Engineer: This site on an MGMT family protein from Chloroflexota mixes aromatic rings, arginines and glycine-rich loops. How does a small binder cover greasy side chains while also satisfying charges and exposed backbone?

The target sequence is MSSGFFERVYRLVSQVPAGRVTSYGAIAREAGGGAAAARSVGWALRALPIDRAERVPWWRVVSAKGEIRFAPNSPEAEAQRARLEAEGIRFETTGRIDLARFGWP

The starting 70-residue minibinder is HNHRKMTPAEKAESVQIMREAYEDFPGGMTKENQKLARQLIAEAKNLKSDPEADFEAIVMRFIKVLKGEN

Backbone model:
């Protein structure tokens, strides 16, 4: 019994430890996605049911440049930043996370 | 945010991903939302070859229906 793409994303994202981040593209490659893979990781995380959103660490997924993908200063962006900072992530003045330092694996 | 146009291959894969997400959904969706989700999958399938269709909007509506946020 194989799981669908969304469930594979959730399982992979759940492996990212506190204080580290990964990218949509890295998750997509591990989930076995094709042409739409990175975009589809974004959709999978957006689709997280509310009762799973506290258990699947969606906030640990950022762009390949280390950026939060929600609009700047939106409630969603502020929530993601706050969760990452509480785990010890540091944002540079550009608003980016240094993936050489905080990227996972 | 990322507004690059989707290729036909990306659209075809997205339709399959939508079907998988619907089939794997654990339940709890109203019958009305189940019907709407199926309609959005069919709409995406019919429009995946149409370069003028806003395919990503169809996917975003589908996600809201899965979550009961419509």
């Amino acid at each position: 019994m194989s799981s669908g793409f969304f469930e594979r994303v959730y399982r992979l994202v759940s492996q990212v430890p506190a204080g580290r981040v990964t990218s949509y593209g890295a998750i997509a490659r591990e989930a076995g996605g094709g042409a739409a893979a990175a975009r589809s990781v974004g959709w999978a995380l957006r689709a997280l049911p509310i009762d799973r959103a506290e258990r699947v660490p969606w906030w640990r997924v950022v762009s390949a440049k280390g950026e939060i993908r929600f609009a700047p200063n939106s409630p969603e962006a502020e929530a993601q930043r706050a969760r990452l900072e509480a785990e010890g992530i540091r944002f540079e003045t550009t608003g980016r996370i240094d993936l050489a330092r905080f990227g996972w694996p | 945010h990322n507004h690059r146009k989707m290729t036909p291959a990306e659209k075809a894969e997205s339709v399959q991903i939508m079907r998988e997400a619907y089939e794997d959904f654990p339940g709890g969706m109203t019958k009305e939302n189940q019907k709407l989700a199926r309609q959005l999958i069919a709409e995406a399938k019919n429009l995946k070859s149409d370069p003028e269709a806003d395919f990503e909007a169809i996917v975003m509506r589908f996600i809201k229906v899965l979550k009961g946020e419509n």

Analyst: The binder's first helix runs past the target's Phe5, Phe6 and the loop around Gly34, while its third helix lies over the target's Trp43, Arg46 and Ala47. Every structure and outcome here is a computed prediction, untested by experiment.

Engineer: What does changing the binder's Lys48 to Pro do?

Analyst: Predicted binding is stronger, and the substitution stays. Neither residue at this loop position has a steady target contact, so proline may act by stiffening the loop. Elsewhere, binder Glu52 gains a salt bridge to the target's Arg39 and binder Ile17 reaches the target's Ser40, while binder Met6 loses its packing.

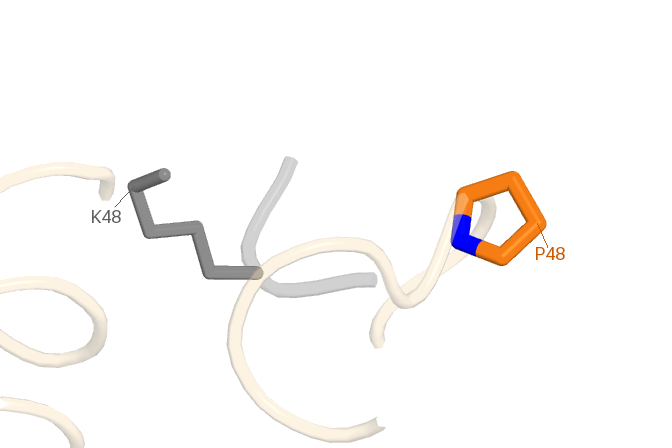
Lys48 to Pro, with no target residue close enough to draw; close-ups show old side chains in gray, new ones in orange and target residues in blue. The close-ups each come from a single predicted structure, whose polar contacts are dashed; the discussion ignores those that don't recur across predictions.

Engineer: And Ser14 to Val with Ala21 to Trp, in the first helix?

Analyst: That mutant is predicted to bind far more weakly than the best design so far. The positions still touch the target's Trp43 and Phe6 respectively, but binder Asp24 loses its hydrogen bond to the target's Gly4 backbone. Added bulk may displace the helix, though either substitution could be responsible.

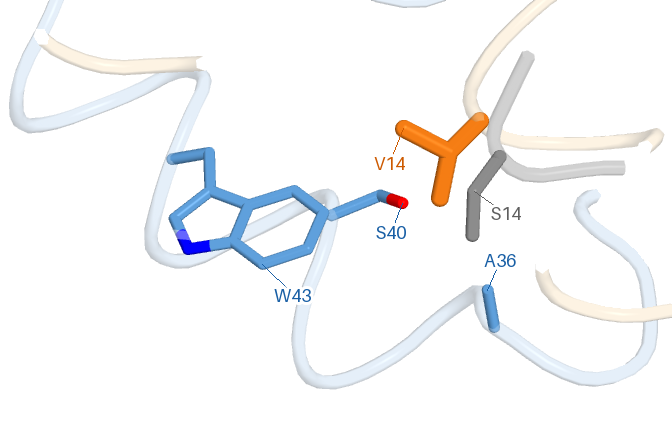
Ser14 to Val, beside the target's Ala36, Ser40 and Trp43.

Engineer: How about Glu13 to Met?

Analyst: Predicted binding weakens sharply. The binder's glutamate hydrogen-bonds to the backbone of the target's Gly34, Ala35 and Ala36, where a loop enters a helix. Methionine only rests against the target's Gly33, Ala36 and Ala37, and may cover polar backbone without offering a good partner.

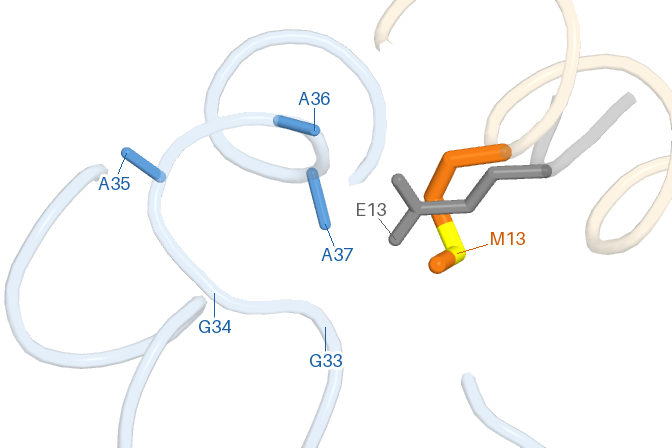
Glu13 to Met, near the target's Gly33 through Ala37.

Engineer: Suppose Glu13 goes to Tyr, and Glu56 to Asp.

Analyst: The pair gives weaker predicted binding. Tyrosine trades those backbone bonds for packing against the target's Ala37. In the third helix, aspartate keeps the salt bridge to the target's Arg39 and adds a hydrogen bond to its Trp43. That makes tyrosine the likelier cause, but the effects aren't separated.

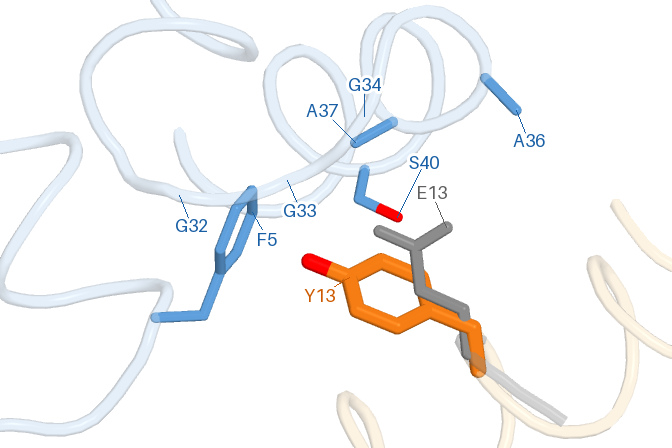
Glu13 to Tyr, with target residues including Gly34, Ala36 and Ala37.

Engineer: What about Asp54 to Glu?

Analyst: Predicted binding is essentially unchanged, and the mutant is set aside. This third-helix position keeps its charge and has no steady target contact with either side chain, although binder Ile17 slips off the target's Ser40.

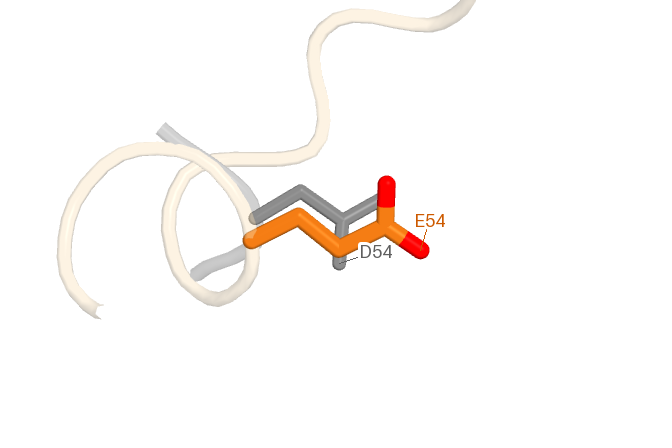
Asp54 to Glu, with no target residue near enough to show.

Engineer: Further along that helix, what happens with Ile63 to Trp?

Analyst: Binding is predicted to be much weaker. The binder's isoleucine fits against the target's Trp43, Arg46 and Ala47. With tryptophan there is no reliable pose, so its contacts can't be read, but the large ring plausibly exceeds the available space.

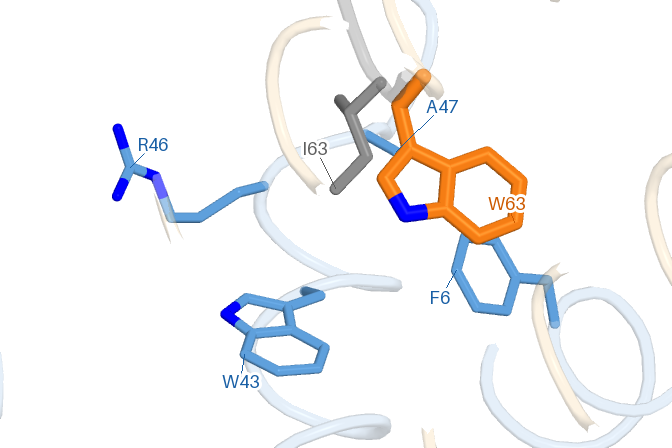
Ile63 to Trp, by the target's Phe6, Trp43, Arg46 and Ala47.

Engineer: Take Glu10 to Ile together with Glu13 to Asn.

Analyst: Together they weaken predicted binding. Binder Glu10 lies against the target's Ala35 and Ala36, whereas isoleucine only grazes Ala36. Asparagine loses the backbone bonds of binder Glu13 and just brushes the target's Gly33. The first helix seems to loosen its hold on this loop.

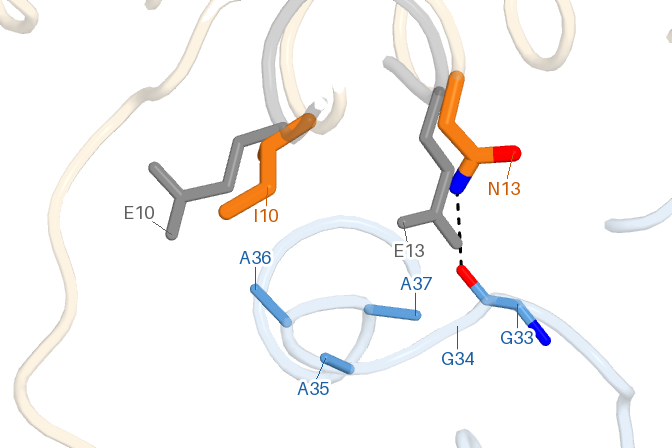
Glu10 to Ile and Glu13 to Asn, beside the target's Gly33 through Ala37.

Engineer: How does Lys67 to Tyr fare?

Analyst: It brings a large drop in predicted binding. Late in the binder's third helix, lysine hydrogen-bonds to the target's Arg46 backbone and leans on its Ala47. Tyrosine meets the target's Phe6 instead, and the pose shifts, pulling binder Ser14 off the target's Trp43. The new aromatic contact apparently can't compensate.

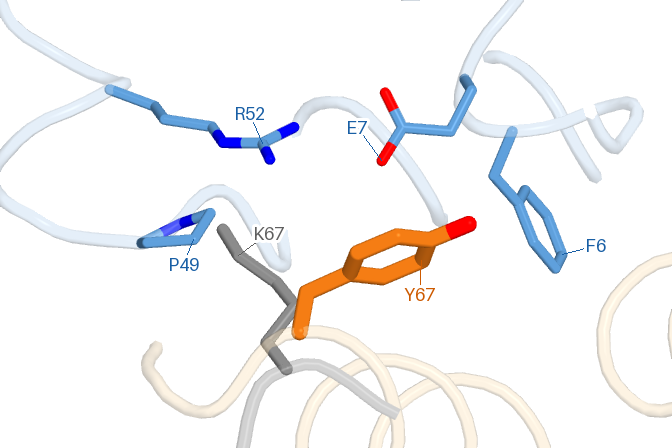
Lys67 to Tyr, with the target's Phe6, Glu7, Pro49 and Arg52.

Engineer: And Ala21 to Val by itself?

Analyst: Far weaker binding is predicted. Valine touches the target's Phe6 just as alanine does, but binder Ile17 loses that ring and binder Glu20 loses its bond to the target's Phe5 backbone. Even modest extra bulk here seems to push the neighbours away.

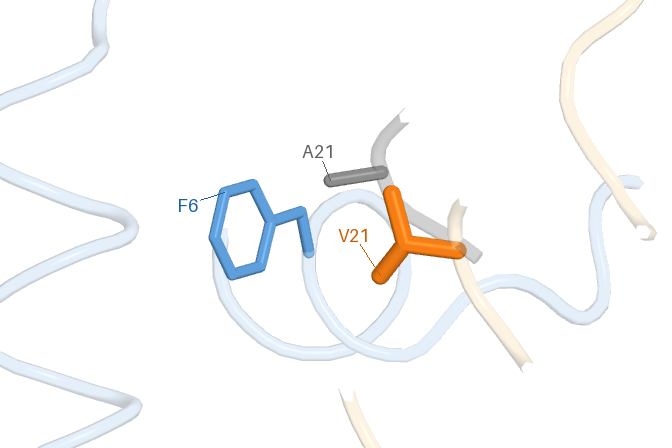
Ala21 to Val, next to the target's Phe6.

Engineer: What does Glu13 to Asn do alone?

Analyst: Predicted binding stays about level, and glutamate is retained. Asparagine gives up the backbone bonds and scarcely reaches the target's Ala37, so those bonds appear dispensable. Methionine's penalty may therefore come from its longer, greasy side chain. The result also implicates Glu10 to Ile in the earlier pair, alone or in combination.

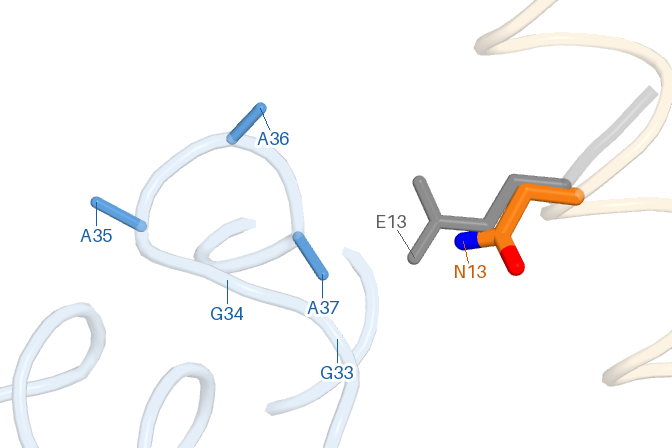
Glu13 to Asn, alongside the target's Gly33 through Ala37.

Engineer: Consider Glu20 to Asp with Met60 to Leu.

Analyst: This mutant's predicted binding is much weaker. Binder Glu20 touches the target's Gly4 and bonds to its Phe5 backbone, while the shorter aspartate holds neither. Binder Met60 spans the target's Trp43 and Arg46, while leucine only skims Arg46. Both seem to lack reach, though their shares of the loss are unknown.

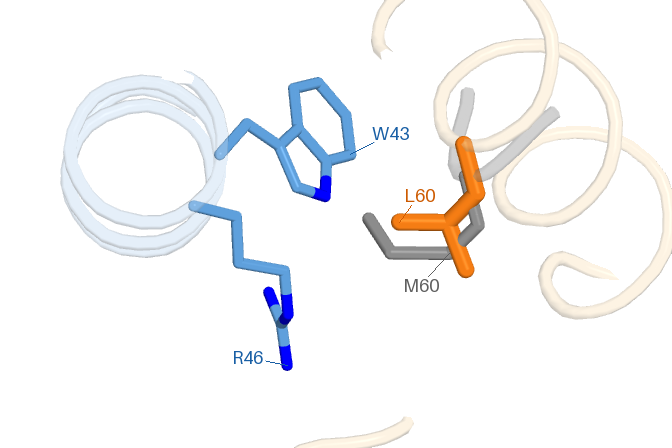
Met60 to Leu, by the target's Trp43 and Arg46.

Engineer: What comes of Ile17 to Leu?

Analyst: Predicted binding falls steeply. The binder's isoleucine nestles against the target's Phe5, Phe6 and Ser40, and leucine keeps only Phe5. The two are isomers with different branching, which suggests that shape matters here beyond hydrophobicity.

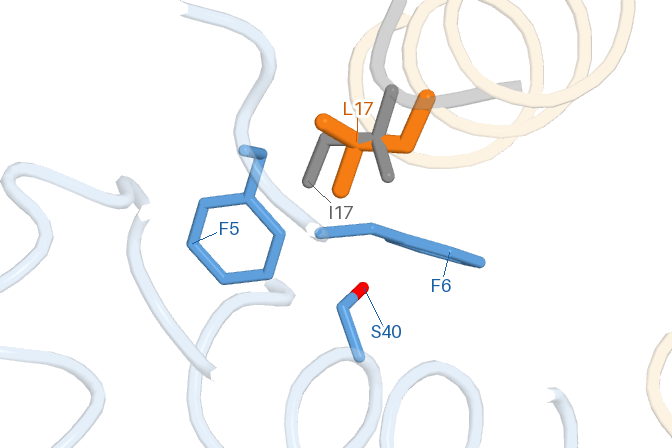
Ile17 to Leu, among the target's Phe5, Phe6 and Ser40.

Engineer: And if Lys67 changes to Pro?

Analyst: The prediction is for far weaker binding, with no trustworthy pose. Proline cannot donate lysine's hydrogen bond to the target's Arg46 backbone, and it may also distort the binder's helix.

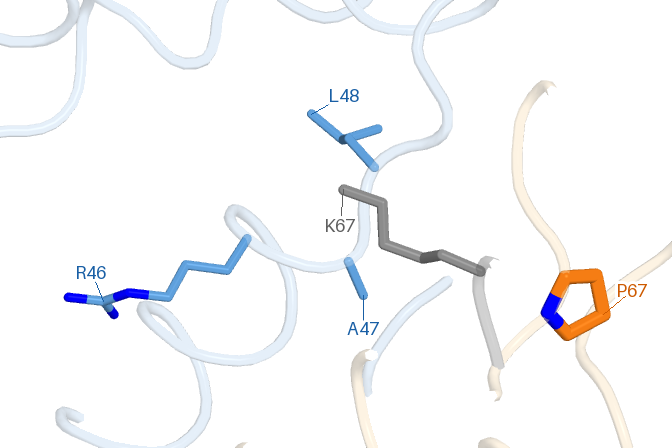
Lys67 to Pro, laid onto the earlier pose near the target's Arg46, Ala47 and Leu48.

Engineer: What about Ile17 to His with Lys67 to Ile?

Analyst: Predicted binding comes out weaker. Histidine keeps the target's Phe5 and Ser40, adding a hydrogen bond to the serine, but misses Phe6. Isoleucine keeps the target's Ala47 but loses the bond to its Arg46 backbone. Either loss could matter, though the pair costs less than the single substitutions at these positions.

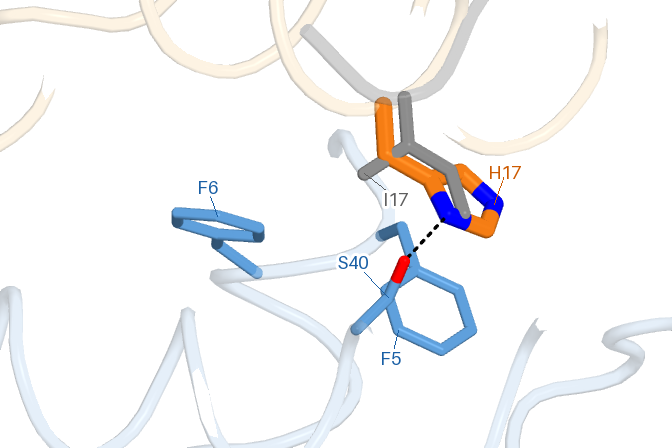
Ile17 to His, facing the target's Phe5, Phe6 and Ser40.

Engineer: How do Lys45 to Ala and Asp54 to Glu do together?

Analyst: They strengthen predicted binding, and both carry forward. Neither position touches the target steadily, before or after. Binder Glu10 gains a salt bridge to the target's Arg39 and binder Glu56 engages its Trp43, while some other packing is lost. Asp54 to Glu alone is neutral, which points to the second-helix alanine or the combination, perhaps through helix stability.

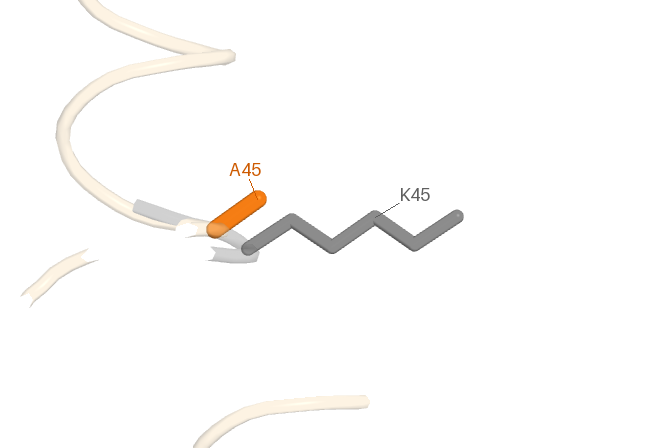
Lys45 to Ala, with no target residue within drawing range.

Engineer: On that background, what does Pro26 to Lys do?

Analyst: Binding is predicted to be stronger, making this the best design so far. Neither residue contacts the target steadily, but removing proline may let this end of the first helix settle. Binder Phe25 now reaches the target's Pro49, Asp24 its Glu7 and Ile17 its Ser40 again, although binder Glu10 loses its salt bridge.

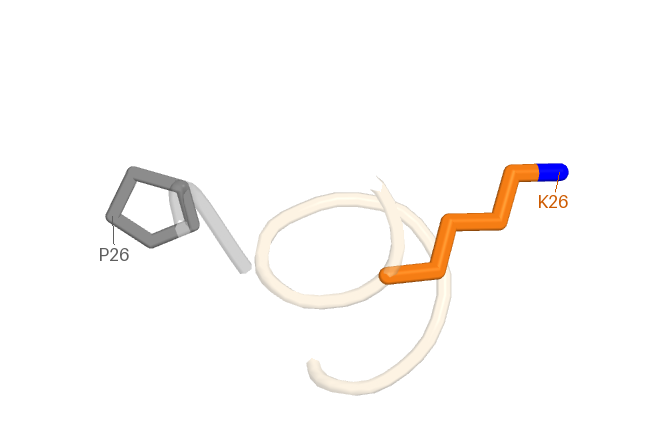
Pro26 to Lys, with no target residue close enough to appear.

Engineer: And Phe25 to Arg with Lys31 to Pro?

Analyst: Predicted binding hardly changes, so neither is adopted. The binder's phenylalanine rests on the target's Ala47 and Pro49. Arginine keeps Pro49 and hydrogen-bonds to the target's Tyr10 and Ala47 backbone, possibly an even trade. Position 31, in the second helix, has no steady target contact either way.

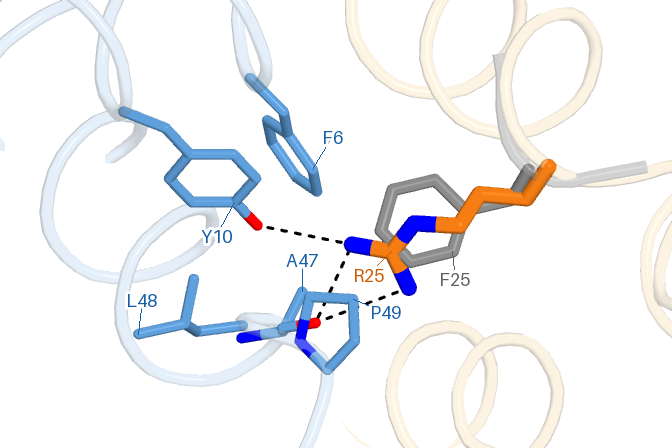
Phe25 to Arg, with target residues including Tyr10, Ala47 and Pro49.

Engineer: Which design is best overall?

Analyst: The one combining Pro26 to Lys, Lys45 to Ala, Lys48 to Pro and Asp54 to Glu. Its predicted binding is far stronger than the starting design's, with a confidently modelled interface.

Its sequence is HNHRKMTPAEKAESVQIMREAYEDFKGGMTKENQKLARQLIAEAANLPSDPEAEFEAIVMRFIKVLKGEN

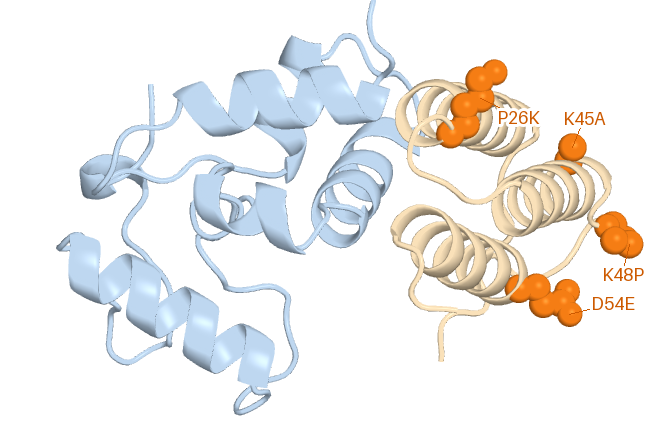
The final complex, with the target pale blue, the binder pale orange and side chains that differ from the start as orange spheres.

Engineer: So what does this target want from a binder?

Analyst: The predictions favor closely fitted hydrophobic packing with polar edges. Against the target's Phe5 and Phe6, they prefer isoleucine's shape at binder position 17 and a small alanine at 21. Around the target's Trp43, the binder places Ser14, Phe55, Val59, Met60 and Ile63, and a large ring at 63 is best avoided.

At the edges, they favor binder Lys67 bonding to the target's Arg46 backbone, with tyrosine and proline poor replacements. Binder Glu10 and Glu20 look worth keeping, though the evidence comes from paired substitutions, and Glu52 supplies an acid for the target's Arg39. Binder position 13 suits polar glutamate or asparagine over methionine. The predicted gains all come from positions without steady target contact, so the favored course is to preserve the fitted side chains and adjust the scaffold that presents them.